Side-chain substitutions in a nanobody against a PAS domain S-box protein

The starting design is a 123-residue nanobody (VHH) modelled against a PAS domain S-box protein from Enterobacterales, possibly just one domain of it. All structures and binding outcomes here are computed, not measured in a laboratory.

Target sequence: MEITLQHFLMTLGDAVVISDVSGNITLWNAAAERLFGFTQAQALGASLDIIIPEKYRQRHWTGYGNTMHNRMTKYHASLLRVPAVKQDGSLISIAFTVALLPGIKKEDSLIVAIIRDDTANFNEHKKG

Starting nanobody: QVQLQESGGGLVQPGGSLRLSCAASGFTVRFFIMNWVRQAPGEGREWVSSIEGRGGRIYYADSVKGRFTIARDNVKNTLYLLMDSLKSDDTAVYYCARRVGTSNNLEEATYSWGQGTQVTVSS

Predicted structure:
Amino acid sequence: MEITLQHFLMTLGDAVVISDVSGNITLWNAAAERLFGFTQAQALGASLDIIIPEKYRQRHWTGYGNTMHNRMTKYHASLLRVPAVKQDGSLISIAFTVALLPGIKKEDSLIVAIIRDDTANFNEHKKG
Amino acid sequence: QVQLQESGGGLVQPGGSLRLSCAASGFTVRFFIMNWVRQAPGEGREWVSSIEGRGGRIYYADSVKGRFTIARDNVKNTLYLLMDSLKSDDTAVYYCARRVGTSNNLEEATYSWGQGTQVTVSS
């Protein structure tokens, strides 16, 4: 059996979200639909703002802009944890890694996030 | 479920003005790159103008700069194109388009399209 990239991404258990230099979503797999509640049709082309709680958006965009401006790939594989918001407005905690896919030009670069729900783990630790 | 409905086209004399509207449903215009694209008879699609979701940065094709203005109303979830100083070369079907791909490429797979509204500029 030959596996296409599309088939692979659609079968993964973890969410995959890719976004461009401006933070617009270019890839949203089946697991991202399950995790966040937005269908692919609702998410593709949208700003990452759709999953970022409003009070965290400025901090997120500062970091996002720095990553894209610097084209930094040396901070790969670190597990990040932040709050996120689902389509229905409910708040969750996510754990994820990011990778930069550098383009020939800076404006062609993409950020890939591999994401899972971390809400249960977050709730355990916030009491400590 | 995603729908785009253009209106406001019509017949106008050279030098005239029109305002096109694009009512959106099934998504929130504010979070997307929204576009106006036109197609004259027998020609390919021509990008006209874009407005980015975050930050609201605006872009125009050279052929329309200074004459056309893109705007959006986030309360009404509606995109506008204000067209002034219209010329016969502006005659086309005008489409509202939501970008879903990574580039300004006008291939249908990278955009969600409305049905279009005809603008005719003739003396």

Residues are numbered sequentially along each chain, not by an antibody scheme. In the binder's first binding loop, CDR1, Phe31 makes a backbone-to-backbone hydrogen bond with target Ser47 and rests against target Asp49 and Ile50. Binder Phe32 covers target Gly45 and Ala46, and binder Ile33 meets target Asn24. In CDR2, Arg54 lies against target Trp61. In CDR3, Arg98 hydrogen-bonds to the backbone of target Ala41, Arg99 forms a salt bridge with target Asp20, Val100 sits against target Leu44, and Thr102 meets target Thr26.

Each mutant is made from, and compared with, the best design so far, called the parent.

Q: Does the E52R mutant lose affinity for the target?

A: Yes, it is predicted to lose affinity, and the parent stays. Binder Glu52, in CDR2, only grazes target Ser22, yet with arginine there the nanobody cannot be confidently placed on the target. So light a contact does not explain the loss, though the reversed charge or longer side chain may be responsible.

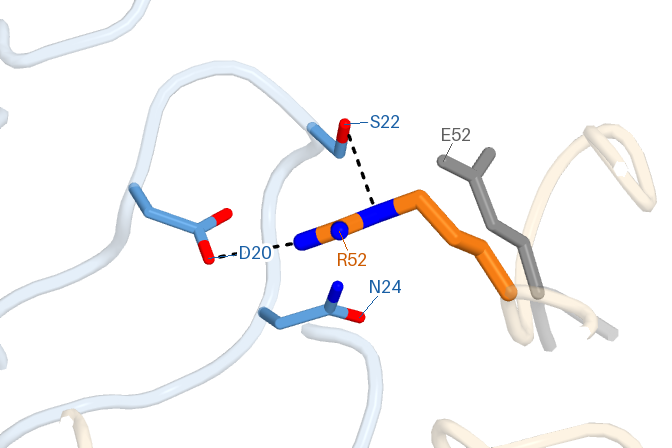
E52R near target Asp20, Ser22 and Asn24, with the old side chain in gray, the new one in orange and target residues in blue. Here and below, any dashes link polar atoms that lie close in one sampled model; only those that persist from model to model count as bonds in the text.

Q: Is the F32L mutant worth synthesizing if my goal is tighter binding?

A: No, it is expected to bind worse. Binder Phe32 lies over target Gly45 and Ala46, whereas the leucine mutant has no reliable modelled position. Such small target residues leave the loop backbone accessible, and a flat ring probably covers it better than a branched side chain does.

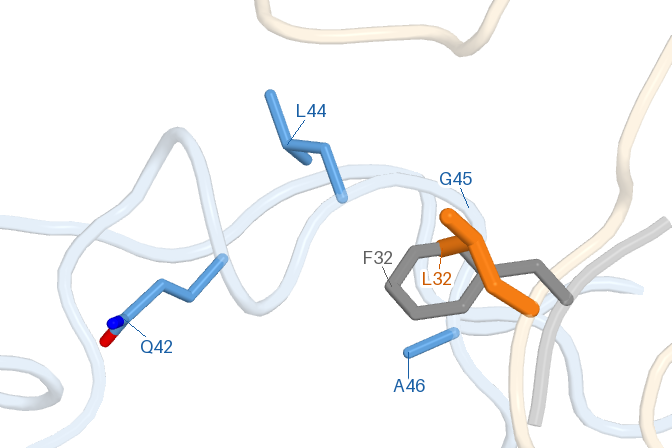
F32L with target Gln42, Leu44, Gly45 and Ala46.

Q: Could you tell me whether T102Y improves this binder's affinity?

A: No, predicted affinity drops. Binder Thr102 rests against Thr26 on a target strand, and with tyrosine the arrangement of the complex becomes uncertain. Both side chains carry a hydroxyl, so the much bulkier ring may be the difficulty.

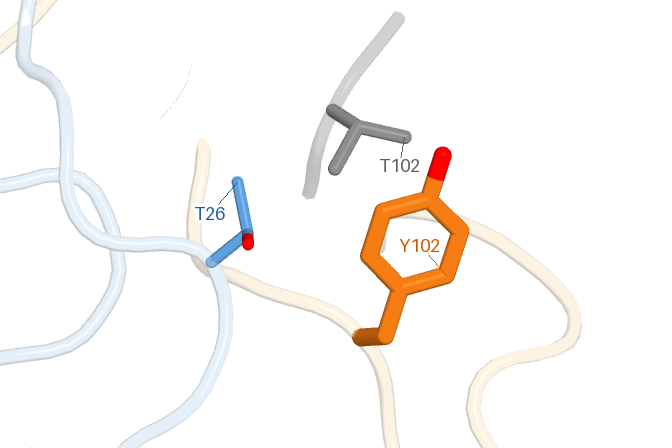
T102Y, laid onto the parent's pose, beside target Thr26.

Q: Does V100K weaken or strengthen the association with the target?

A: It weakens the modelled association. Binder Val100 makes a hydrophobic contact with target Leu44, and no dependable binding geometry emerges for lysine. A charged group is costly to pull out of water, and a leucine neighbour probably offers little in return.

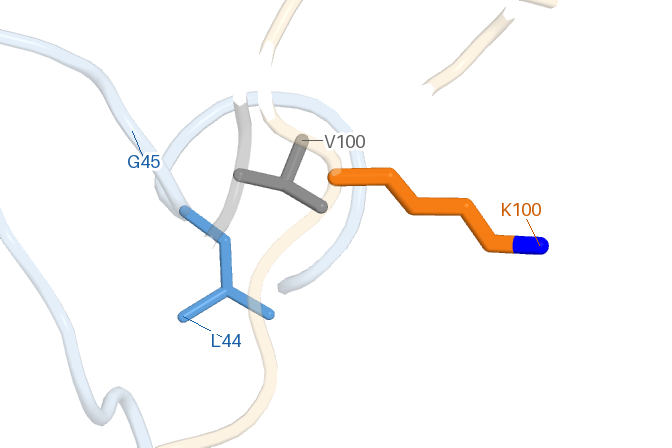
V100K, superimposed on the parent's pose, with target Leu44 and Gly45.

Q: What's the binding outcome of R99K?

A: A predicted improvement, and this mutant becomes the parent. Binder Arg99 forms a salt bridge with target Asp20, while Lys99 gives that up and merely brushes target Gly45. These contacts do not explain the gain. Lysine keeps the positive charge with a smaller tip, which may be easier to accommodate.

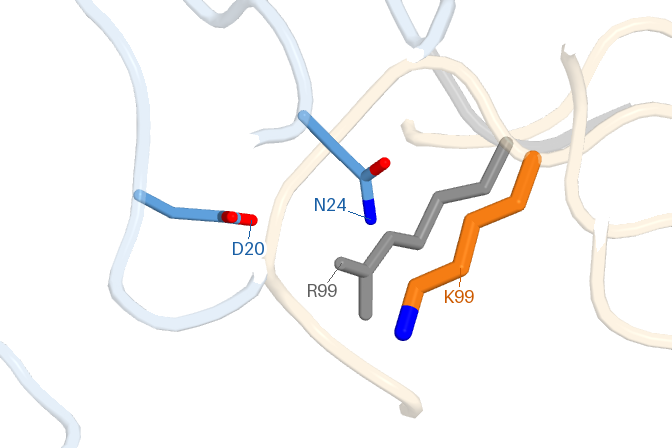
R99K with target Asp20 and Asn24.

Q: Does F32I hurt binding?

A: Yes, it hurts predicted binding badly. Replacing the binder ring that covers target Gly45 and Ala46 leaves no trustworthy model of the complex. Isoleucine and leucine are both hydrophobic and both fall short, suggesting that the breadth and flatness of phenylalanine matter here.

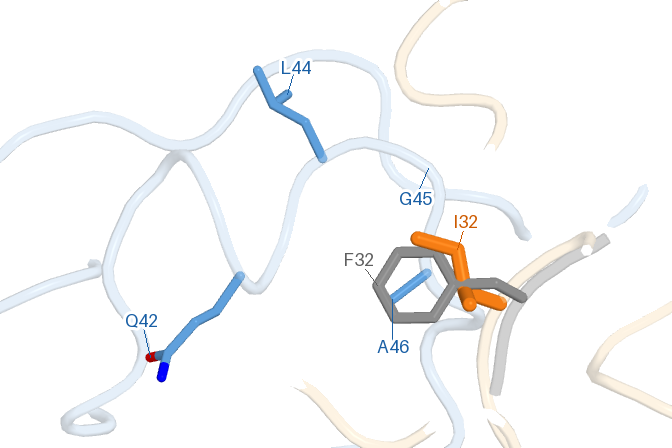
F32I beside target Gln42, Leu44, Gly45 and Ala46.

Q: Does the I33V mutant lose affinity for the target?

A: No, computed affinity is about the same, and the parent keeps isoleucine. In this parent, binder Ile33 only skims target Asn24, and valine does likewise. The extra carbon of isoleucine appears to contribute little.

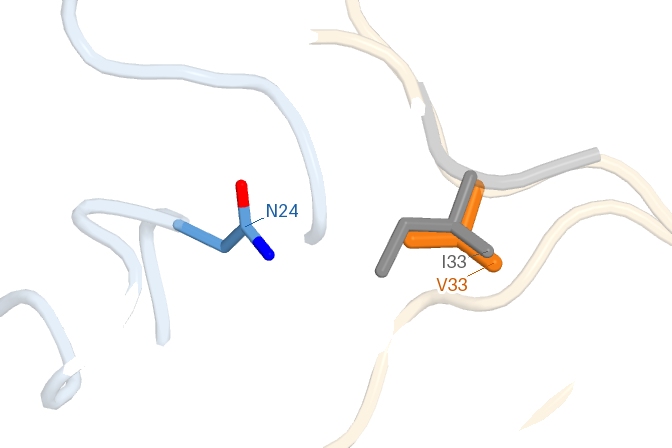
I33V next to target Asn24.

Q: Is the K99L mutant worth making for tighter binding?

A: No, it is predicted to bind far worse. Binder Lys99 has only a glancing contact with target Gly45, but the leucine mutant cannot be positioned with confidence. Since both arginine and lysine allow a defined complex, this position may need a positive or at least polar tip, for reasons the direct contacts do not reveal.

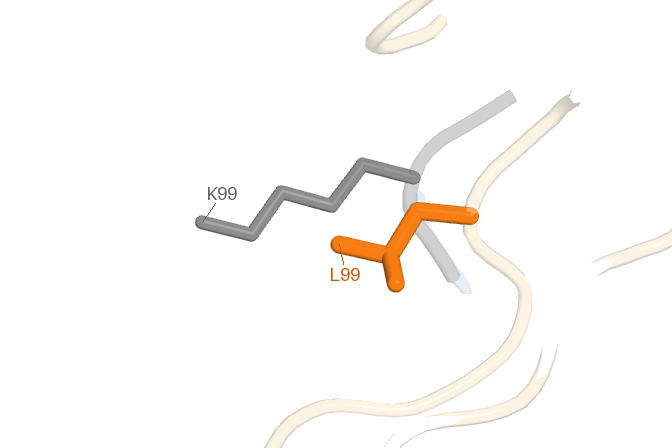
K99L, with no target residue close enough to be drawn.

Q: Would you tell me whether V100I improves affinity for the target?

A: Yes, predicted affinity improves, and V100I joins R99K in the parent. With Lys99 beside it, binder Val100 makes only faint contact with target Ile25, Leu44 and Gly45. Ile100 settles against target Leu44. Isoleucine keeps valine's branched, nonpolar character and reaches a little farther, which plausibly closes a small gap.

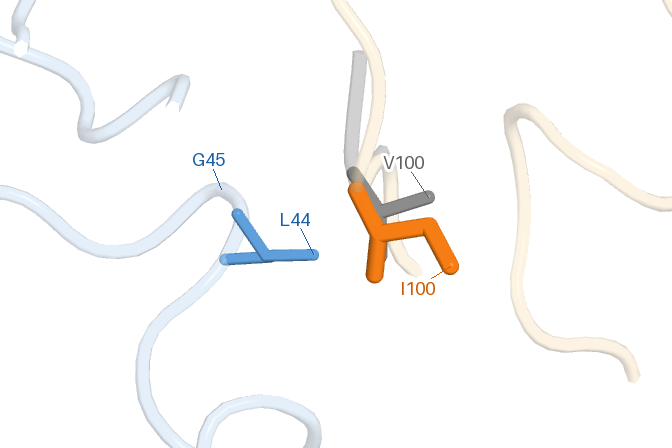
V100I with target Leu44 and Gly45.

Q: Does R54Y weaken or strengthen the association?

A: It greatly weakens the predicted association. Binder Arg54 lies against Trp61 on a target helix, and the tyrosine mutant finds no convincing placement. Arginine's flat, positive tip can interact favorably with the electron-rich face of tryptophan, a cation–pi attraction that neutral tyrosine cannot supply and that may be what is lost.

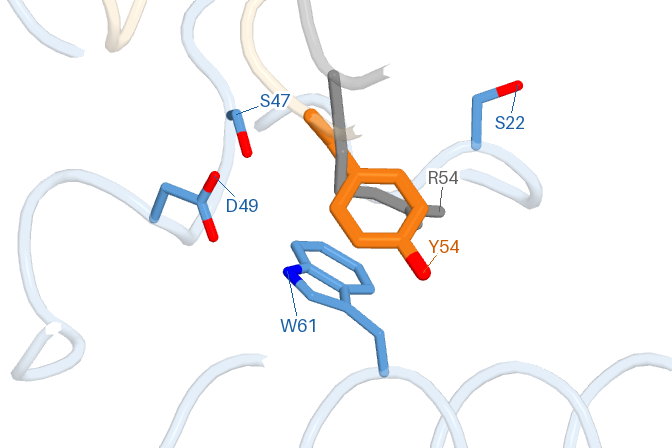
R54Y with target Ser22, Ser47, Asp49 and Trp61.

Q: What's the binding outcome of I100R?

A: A large predicted reduction. Binder Ile100 fits against target Leu44, while arginine leaves the binding geometry unresolved. Together with the lysine mutant, this suggests that the patch suits a compact hydrophobic side chain and tolerates long, positive ones poorly.

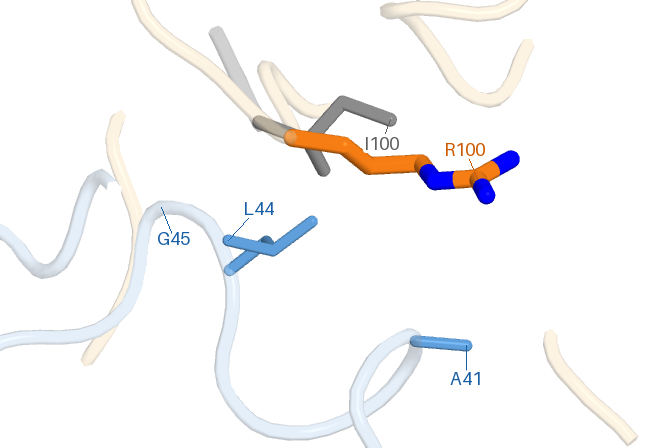
I100R near target Ala41, Leu44 and Gly45.

Q: Does G53N hurt binding?

A: No, it is predicted to help greatly, and the parent now carries G53N with R99K and V100I. Binder Gly53 has no side chain and no consistent contact with the target. Asn53 forms a hydrogen bond to Asn24 on a target strand. Asparagine's amide can both donate and accept hydrogen bonds, making it a good partner for another asparagine, and this new link is the likely source of the gain.

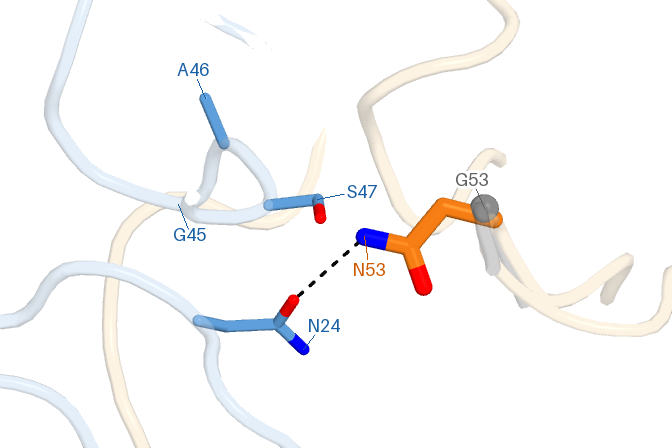
G53N with target Asn24, Gly45, Ala46 and Ser47.

Q: Does the R54F mutant lose affinity for the target?

A: Yes, the computed loss is large. Where binder Arg54 rests against target Trp61, phenylalanine hardly reaches it. Binder Thr102 regains its starting contact with target Thr26, which this parent lacks, but that does not compensate. Again, an aromatic ring seems a poor replacement for arginine.

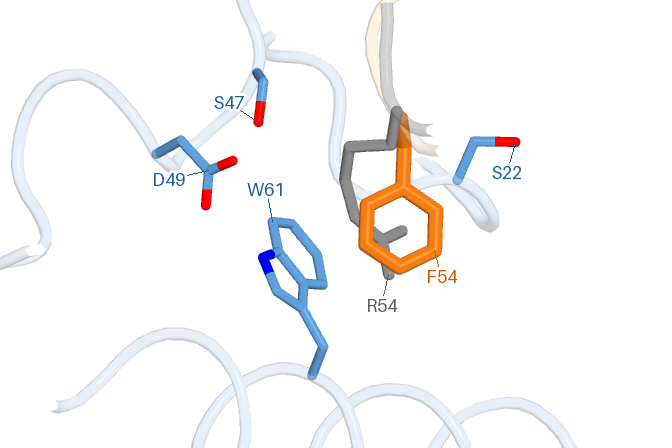
R54F near target Ser22, Ser47, Asp49 and Trp61.

Q: Is E108D worth synthesizing if I want tighter binding?

A: Probably not; predicted binding looks unchanged, and the parent stays. Neither glutamate nor aspartate at this CDR3 position keeps up a contact with the target. Shortening the side chain while preserving its charge apparently matters little here.

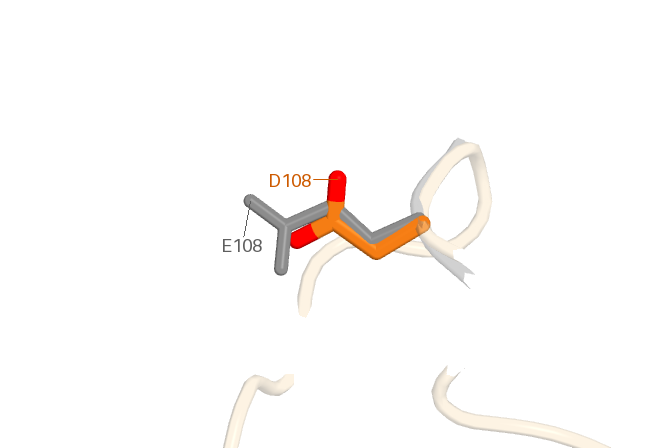
E108D, with no target residue near enough to appear.

Q: Could you say whether R57K improves this binder's affinity?

A: No, modelled affinity is steady, so the substitution is not carried forward. Binder Arg57, in CDR2, has no lasting contact with the target, and neither does the similarly charged lysine. Binder Thr102 again comes to rest on target Thr26, with no evident benefit.

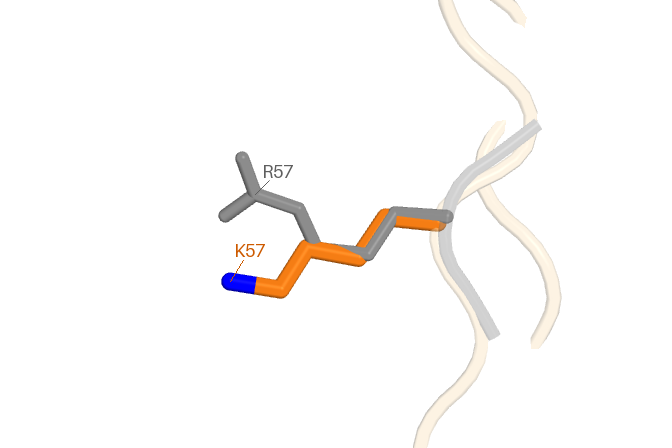
R57K in the binder, with no target residue within drawing range.

Q: Does R54Y weaken or strengthen the association now that the parent carries Asn53?

A: It weakens the predicted association severely. This time binder Tyr54 does lie against target Trp61, as arginine does, while the contact between binder framework residue Val2 and target Gln42 disappears. Simply touching the tryptophan appears insufficient. Arginine's charge or flexibility may matter, and the ring may also shift how the nanobody sits.

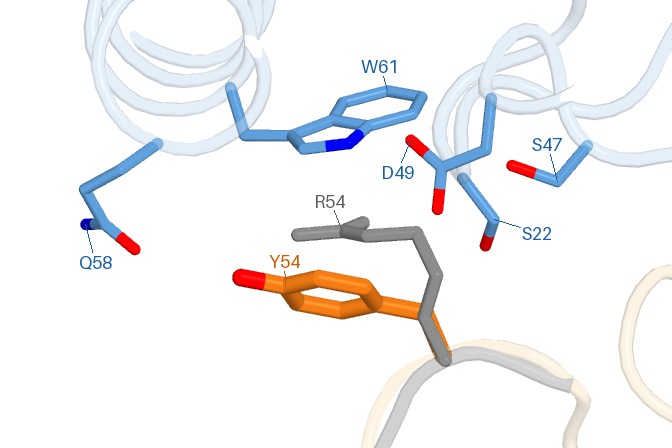
R54Y with target Ser22, Ser47, Asp49, Gln58 and Trp61.

Q: What's the binding outcome of R54T?

A: A large reduction in computed binding. Binder Thr54 loses arginine's contact with target Trp61 and only brushes target Ser47. Threonine is uncharged and probably too short to span the distance to the tryptophan.

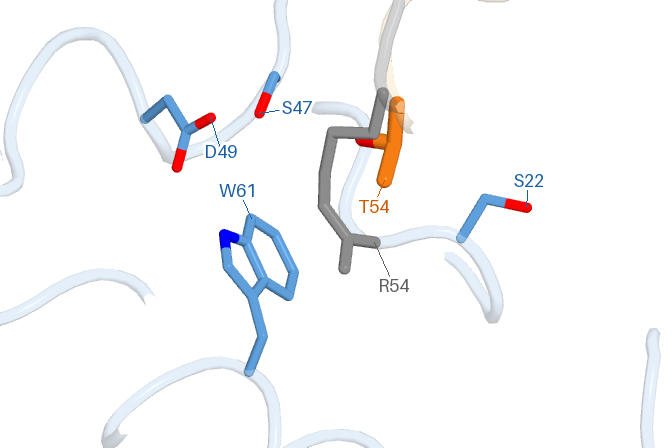
R54T beside target Ser22, Ser47, Asp49 and Trp61.

Q: Does R54Q hurt binding?

A: Yes, it hurts predicted binding, though less than the other substitutions at this position. Binder Gln54 keeps the contact with target Trp61 and adds a hydrogen bond to target Ser47, while binder Thr102 meets target Thr26. Even so, the parent remains ahead. A flexible, polar side chain seems to imitate arginine in part, but lacks its full reach and positive charge.

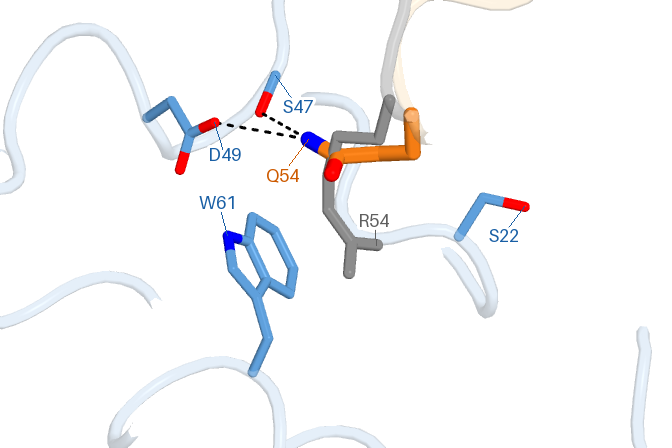
R54Q with target Ser22, Ser47, Asp49 and Trp61.

The best design overall carries G53N, R99K and V100I. It is predicted to bind far better than the starting nanobody, and its interface is modelled with confidence.

Final nanobody: QVQLQESGGGLVQPGGSLRLSCAASGFTVRFFIMNWVRQAPGEGREWVSSIENRGGRIYYADSVKGRFTIARDNVKNTLYLLMDSLKSDDTAVYYCARKIGTSNNLEEATYSWGQGTQVTVSS

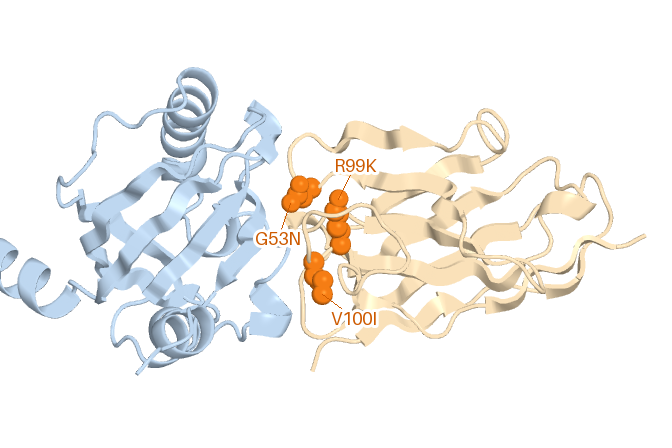
The whole final complex, with the target in pale blue, the binder in pale orange and the side chains changed by G53N, R99K and V100I as orange spheres.

The predictions favor a binder that fits closely along the target loop from Leu44 to Ser47. That means a branched hydrophobic side chain at binder position 100, with isoleucine preferred to valine against target Leu44, and a flat phenylalanine ring at binder position 32 over target Gly45 and Ala46. In CDR2 they favor Asn53, hydrogen-bonded to target Asn24, and the long, positive Arg54 against target Trp61. At binder position 99 they prefer lysine, although it is arginine that makes a salt bridge.

Other parts of the final interface are untested by substitution. Binder Phe31 holds target Ser47, Asp49 and Ile50, and binder Arg98 bonds to the backbone of target Ala41. Binder Val2 rests on target Ala41 and Gln42, and the backbone of binder Gly26 bonds to that same glutamine. Binder Arg30 lies near target Arg57, a pairing of like charges that may be unfavorable.

In the binder, the predictions argue against leucine or isoleucine at 32, arginine at 52, leucine at 99, long positive side chains at 100 and tyrosine at 102. Conservative substitutions at 33, 57 and 108, which touch the target lightly if at all, make little predicted difference. Every neutral replacement tried for binder Arg54 is disfavored, even one that adds a hydrogen bond, so the chemistry of a contact appears to matter more than the mere addition of contacts.